Designing a nanobody against the protein component of bacterial ribonuclease P

The target, the ribonuclease P protein component: MLKKGLRLRKKEDFDRVFRSGKPLFFNEIGCRYLEGGSSLRLGFSFSKKHLPLAVDRNRLRRVLSEAFFQLKEEWPEHGDIIFFTVKKPKKTDMTTGRAIIRSLFEQIKKSQKAKQL

The starting nanobody: EVQLVESGGGVVQPGRSLRLSCAASGFTSNTILESWVRQAPGKGLEWIGDIDKSGKTDYNPSLKSLVTISRDDSTNTLYLQMNSLRAEDTAIYYCAKLESGPDGRTPLWGKGTLVTVSS

Predicted complex (target, then binder):
């Protein structure tokens, strides 16, 4: 479970990140990230079409949250990030979760570095 | 349940133009953002662009000069105009709509339409 300070929760924050954030993709999962703020916040928006059962959506959220904490060296410095499904995930184990987080965070950090230059 | 269906794909010669359509089954009165994304053979997904409720567009900078996204609210249809098509534009093209609903913000995705740019 993500700490309360690390969780995007407000509807208007979700709308802003989706509207203004840049999309990035890895396999069946994507994210929108919006640069800004002084801290890192994560949100989740998994499709019922791809994951009809709530237990499966909660598992994916839990796997990504745990992978996030296991990969502290990979964290972007700041920004709002919303993860979403592009299609039904093939696997939702921890190995897959770490691969997703590592790939998307590397892409986010490349974008943050380029913008600073 | 709302379904998105892309159409207008097919085989087209290099240098030509093509317009893709995305229709929703049923009306989506709370669509916040609509998008086009593509996937070339053997490659990952590539964002093409977005259009919001006000009609404001935002494009992938590498595609900006070649594409135009528009929407007809009276028919609930999203369009992608592509010009000066090249072989590297061969891909499956997907539309997506971000909808506000009881379950929050969740993108709906279409099944895709294949565009092949070939002599």
């Amino acid at each position: 479970m993500l700490k309360k300070g690390l969780r995007l929760r407000k509807k208007e924050d979700f709308d802003r990140v989706f509207r203004s954030g840049k999309p990035l993709f890895f396999n069946e999962i994507g994210c929108r990230y919006l640069e800004g703020g002084s801290s890192l916040r994560l949100g989740f928006s998994f499709s019922k079409k791809h994951l009809p059962l709530a237990v499966d959506r909660n598992r994916l959220r839990r796997v990504l949250s745990e992978a996030f904490f296991q990969l502290k060296e990979e964290w972007p410095e700041h920004g709002d990030i919303i993860f979403f499904t592009v299609k039904k995930p093939k696997k939702t184990d921890m190995t897959t979760g770490r691969a997703i987080i590592r790939s998307l965070f590397e892409q986010i950090k490349k974008s943050q570095k380029a913008k600073q230059l | 349940e709302v379904q998105l269906v892309e159409s207008g794909g097919g085989v087209v010669q290099p240098g030509r133009s093509l317009r893709l359509s995305c229709a929703a089954s049923g009306f989506t009165s709370n669509t916040i953002l609509e998008s086009w994304v593509r996937q070339a053979p053997g490659k990952g997904l590539e964002w093409i662009g977005d259009i919001d409720k006000s009609g404001k567009t935002d494009y992938n900078p590498s595609l900006k000069s070649l594409v135009t996204i528009s929407r007809d609210d009276s028919t609930n249809t999203l369009y992608l105009q592509m010009n000066s098509l090249r072989a590297e534009d061969t891909a499956i093209y997907y539309c997506a709509k971000l909808e506000s609903g009881p379950d929050g913000r969740t993108p709906l995705w279409g099944k895709g339409t294949l565009v092949t740019v070939s002599s």

The site on the target combines a helix carrying Lys11, Phe14, Asp15, Phe18 and Arg19, strands carrying Pro23, Phe25, Arg32 and Phe84, and neighbouring loops. Aromatic rings thus lie among mostly positive charges. Residues are numbered sequentially along each chain, not by an antibody scheme. All structures and binding effects described here are computed; none is measured. Each step modifies the best design so far, called the baseline.

We begin with Pro107→Leu in the binder's CDR3, which gives a predicted gain. Leucine rests against target Phe18 and Phe84, as proline did, while binder Thr106 loses contact with target Ser47. The longer, branched side chain may fit the aromatic pair better, or removing proline may relax the loop. Leu107 joins the baseline.

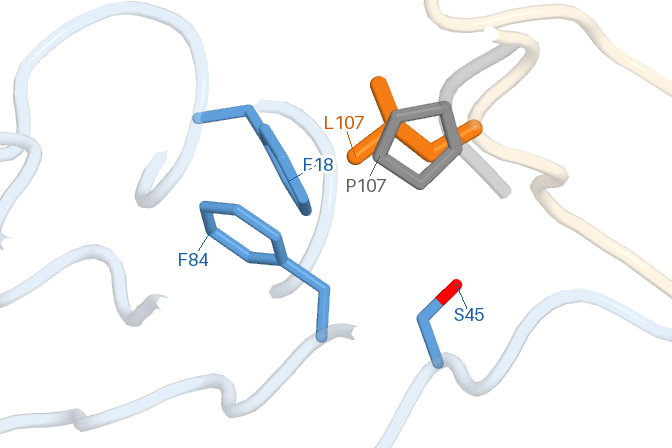
Pro107→Leu beside target Phe18, Ser45 and Phe84, with the old side chain gray, the new one orange and target residues blue. The close-ups each come from a single predicted structure, whose polar contacts are dashed; a bond that most other predictions lack is treated as absent in the text.

Ser35→Phe, in CDR1, brings a large predicted loss. Serine hydrogen-bonds to target Arg32, which phenylalanine cannot do, and the variant has no reliable modelled placement. The missing bond or the added bulk could be responsible. The baseline stays.

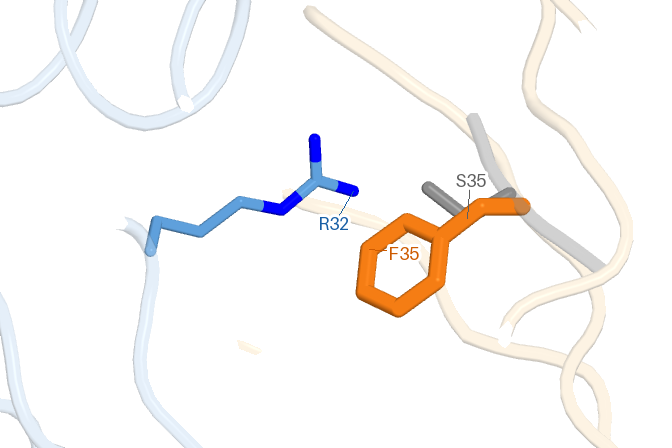
Ser35→Phe next to target Arg32.

With Arg105→Lys in CDR3, predicted affinity is much lower. Arginine lies along target Lys11, Phe14 and Asp15, forming a salt bridge with Asp15 despite the nearby positive charge of Lys11. The lysine variant yields no trustworthy complex. Since lysine keeps the charge, arginine's reach and flat guanidinium group probably matter too.

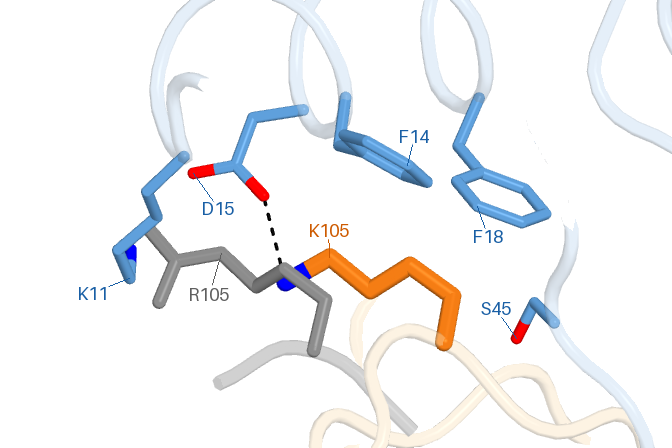
Arg105→Lys with target Lys11, Phe14, Asp15, Phe18 and Ser45.

The next step, Arg105→Met, underperforms badly in silico. Methionine removes the like-charge clash with target Lys11 but gives up the salt bridge to Asp15, and its binding mode is uncertain. A long nonpolar chain apparently cannot stand in for arginine, which is retained.

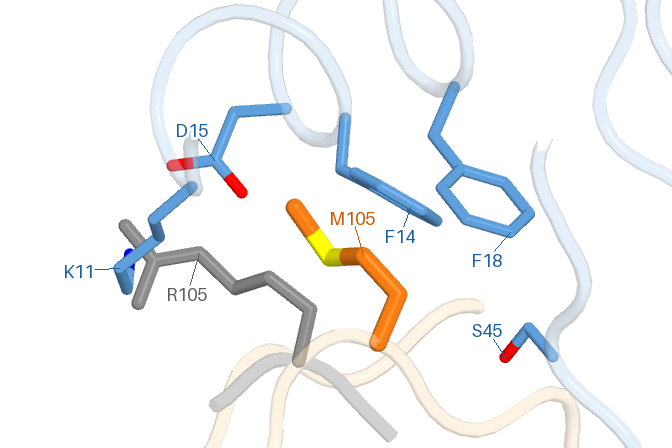
Arg105→Met with target Lys11, Phe14, Asp15, Phe18 and Ser45.

The CDR3 pair Leu98→Ser + Arg105→Asp is predicted to be very damaging. It removes the leucine that touches target Phe18 and puts an acid where arginine paired with target Asp15. No dependable structure emerges, and the blame cannot be divided between the swaps. Neither is kept.

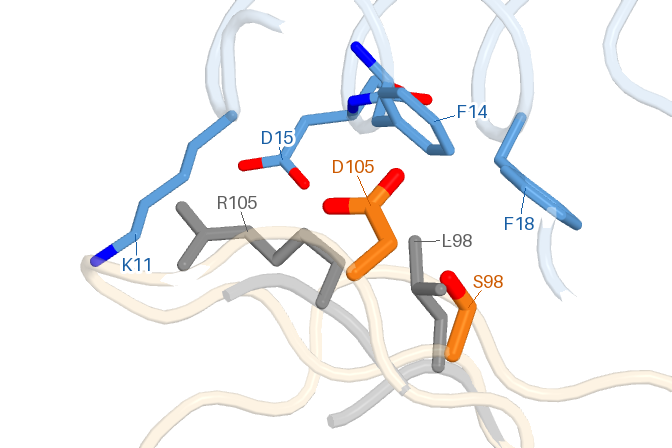
Leu98→Ser + Arg105→Asp laid onto the earlier design's pose, with target Lys11, Phe14, Asp15 and Phe18.

Ser35→Phe + Gly104→Ala, spanning CDR1 and CDR3, outperforms the baseline in silico. Phe35 only grazes target Arg32, serine's former hydrogen-bond partner, and Ala104, like glycine, just brushes target Lys11. Elsewhere, binder Trp47 gains contact with target Phe25. Phe35 alone was a large predicted loss, so its effect depends on Ala104, which perhaps restrains CDR3 in a shape that accommodates the ring. Alanine is untested by itself, and both swaps are carried forward.

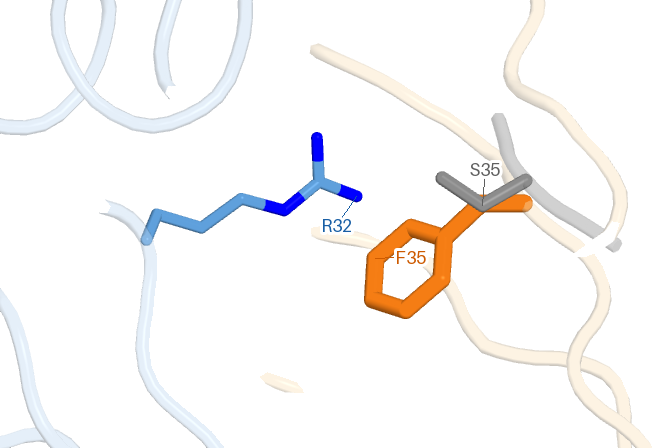
The Ser35→Phe swap of this pair, with target Arg32.

Thr106→Val, in CDR3, is predicted to bind far more weakly and is dropped. Threonine has no consistent target contact in this baseline, and the variant cannot be placed with confidence, so contacts do not explain the result. The hydroxyl may help shape the loop.

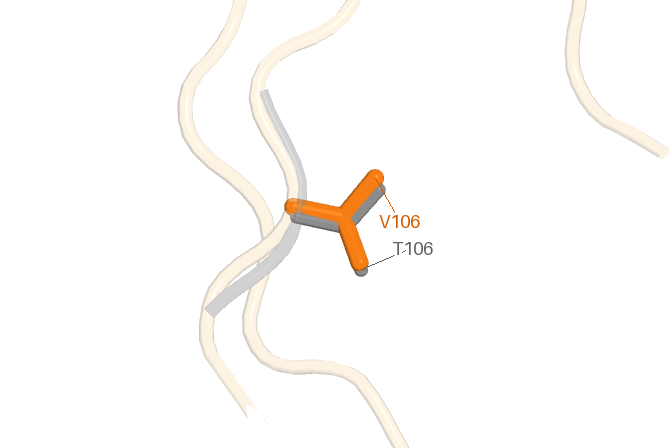
Thr106→Val, with no target residue close enough to draw.

A large predicted loss follows Leu107→Met in CDR3. Leucine sits against target Phe18 and Phe84, whereas methionine leaves the complex unresolved. Both are hydrophobic, which suggests that leucine's branched, less flexible shape matters. Leu107 stays.

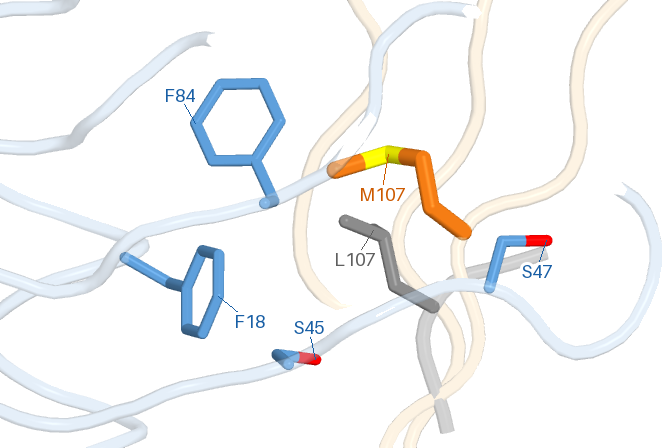
Leu107→Met among target Phe18, Ser45, Ser47 and Phe84.

Asp58→Tyr, in CDR2, is predicted to be tolerated, with essentially no change. Although Asp58 formed a salt bridge with target Lys22 in the starting design, it has no persistent partner now, and tyrosine finds none either. The baseline keeps aspartate.

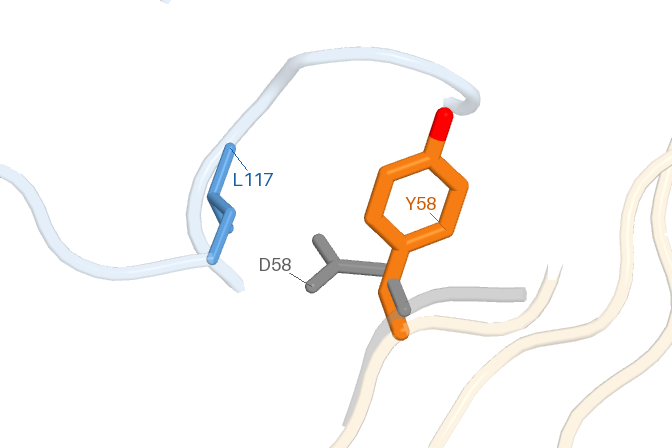
Asp58→Tyr with target Leu117.

Leu107→Pro restores the original CDR3 residue, and predicted affinity is much lower. Leucine's packing against target Phe18 and Phe84 gives way to an uncertain arrangement. Proline did reach those rings in the starting design, so it may be less compatible with Phe35 and Ala104. The reversal is discarded.

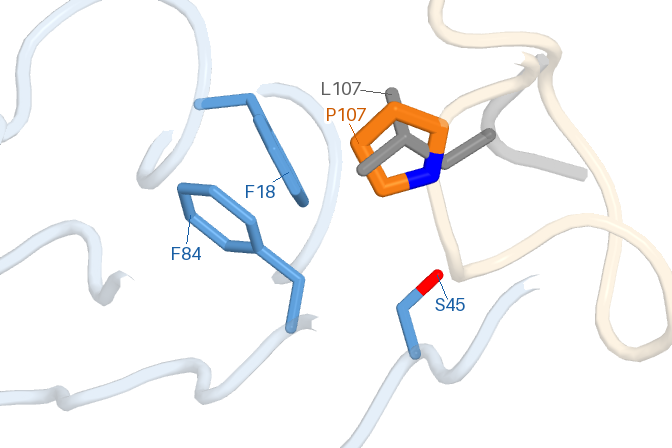
Leu107→Pro laid onto the earlier design's pose, with target Phe18, Ser45 and Phe84.

In CDR1, Ile32→Leu underperforms by a wide margin in silico. Isoleucine leans on target Asp15, while its isomer produces no credible complex. Moving the branch point may disturb local packing or the loop's backbone preference. Ile32 remains.

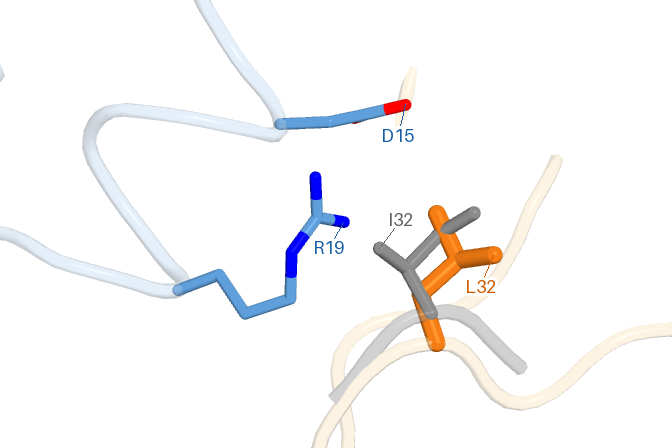
Ile32→Leu near target Asp15 and Arg19.

Leu33→Phe, also in CDR1, is predicted to bind more tightly. Leucine contacts target Phe18 and Arg19; phenylalanine keeps these and also reaches Arg32. An aromatic face can pack against both another ring and an arginine's guanidinium group, a plausible reason for the improvement. Phe33 enters the baseline.

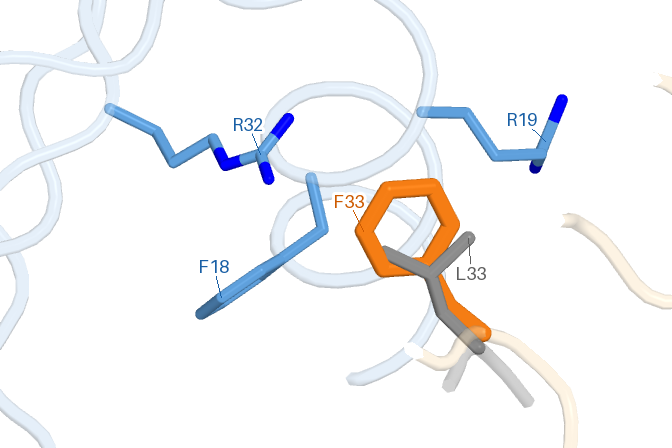
Leu33→Phe with target Phe18, Arg19 and Arg32.

At the same position, Phe33→Val gives a large predicted loss. Valine touches only target Phe18 and seems too short for the arginines. The effects spread: binder Gln3, Phe35 and Leu45 lose contacts with target Lys49, Phe18 and Glu28, respectively. A new backbone hydrogen bond between binder Trp109 and target Lys49 evidently does not compensate, and Phe33 stays.

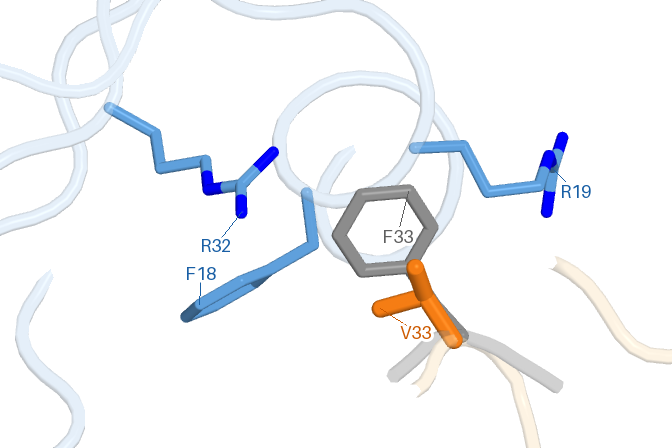
Phe33→Val with target Phe18, Arg19 and Arg32.

The CDR2 swap Asp50→Trp is predicted to be severely damaging. Aspartate forms a salt bridge with target Arg32, while tryptophan lies against Arg19 instead. Binder Gln3 and Leu45 also part from target Lys49 and Glu28. Bulk appears a poor trade for charge pairing here, so Asp50 is kept.

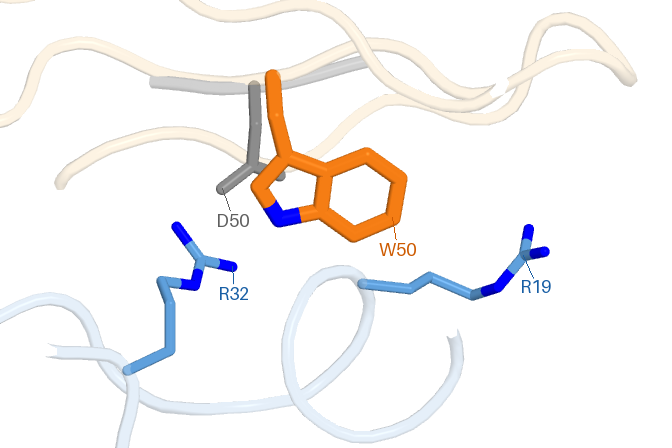
Asp50→Trp with target Arg19 and Arg32.

For Phe33→Trp in CDR1, predicted affinity is far lower. Phenylalanine fits among target Phe18, Arg19 and Arg32, but the tryptophan variant has no convincing placement. Its double ring may be too large, just as valine seems too small. The baseline is unchanged.

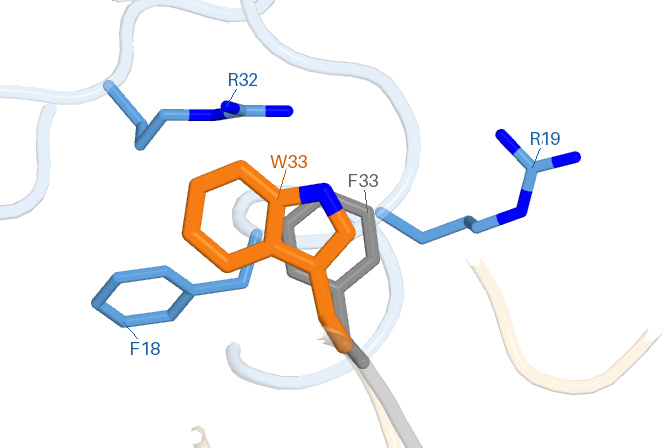
Phe33→Trp with target Phe18, Arg19 and Arg32.

Leu98→Tyr, in CDR3, performs about level with the baseline in silico. Tyrosine preserves the contact with target Phe18 and adds packing and a hydrogen bond to Asp15, while binder Ser100 gains hydrogen bonds to target Lys11 and Asp15. Binder Arg105 is no longer close to the like charge of Lys11, but it stops packing against Asp15, and binder Phe35 leaves Phe18. These changes seem to cancel, and Leu98 is retained.

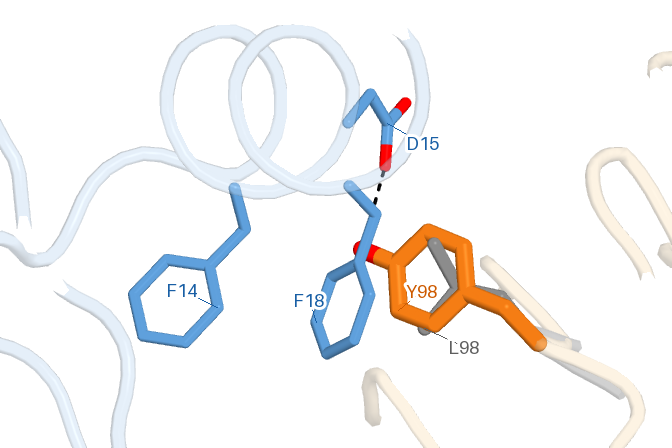
Leu98→Tyr with target Phe14, Asp15 and Phe18.

Arg105→Glu reverses a CDR3 charge and is predicted to bind much more weakly. The modelled binder adopts a different pose. Where arginine met target Lys11, Phe14 and Asp15, glutamate now forms a salt bridge with target Arg61 and meets Phe44 through packing and a backbone-to-backbone hydrogen bond. Repulsion from Asp15 may disfavor the original arrangement. The swap is not adopted.

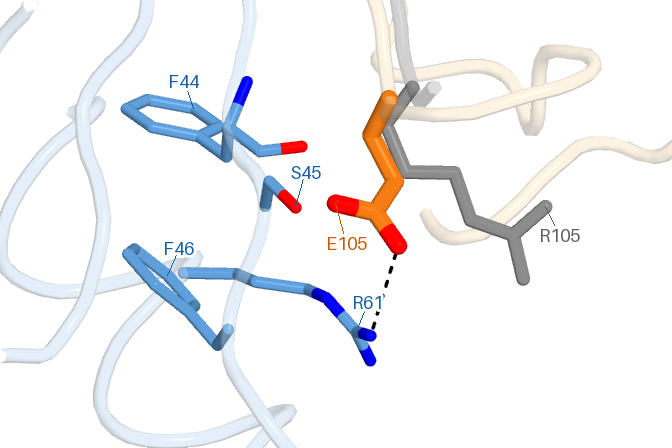
Arg105→Glu with the old binder laid onto the new pose, showing target Phe44, Ser45, Phe46 and Arg61.

The best design overall carries Leu33→Phe + Ser35→Phe + Gly104→Ala + Pro107→Leu. It far outperforms the starting nanobody in silico, and its interface is predicted with confidence.

Its sequence: EVQLVESGGGVVQPGRSLRLSCAASGFTSNTIFEFWVRQAPGKGLEWIGDIDKSGKTDYNPSLKSLVTISRDDSTNTLYLQMNSLRAEDTAIYYCAKLESGPDARTLLWGKGTLVTVSS

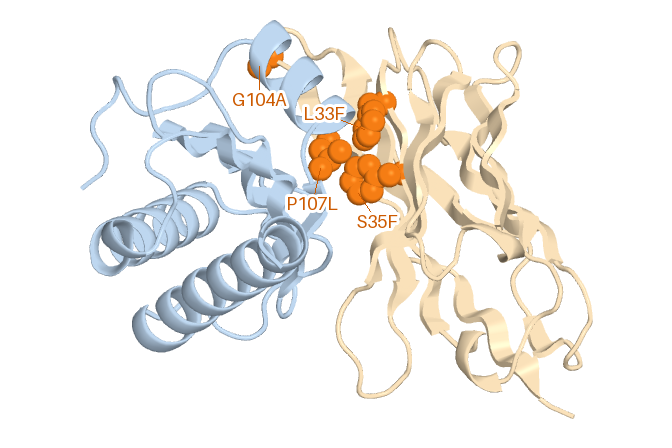
The whole final complex, with the target pale blue, the binder pale orange and side chains that differ from the start as orange spheres.

The predictions favor a closely fitted hydrophobic cluster around target Phe18, supplied by binder Phe33, Phe35, Leu98 and Leu107, with Phe35 and Leu107 also covering target Phe84. Position 33 does best with a single aromatic ring and position 107 with leucine, while 98 also accepts tyrosine. Phe35 is favored only together with Ala104. The framework extends the modelled interface: binder Val37, Leu45 and Trp47 surround target Phe25, and binder Trp109 lies against target His50, Phe84, Thr85 and Val86, though no step tests these positions.

Around this core, the predictions favor specific charge pairs: arginine at binder position 105 for target Asp15, and aspartate at 50 for target Arg32. They argue against giving up either pair, against shrinking or enlarging Phe33, and against assuming that conservative swaps are safe, since Ile32→Leu, Arg105→Lys, Thr106→Val and Leu107→Met all bring large predicted losses.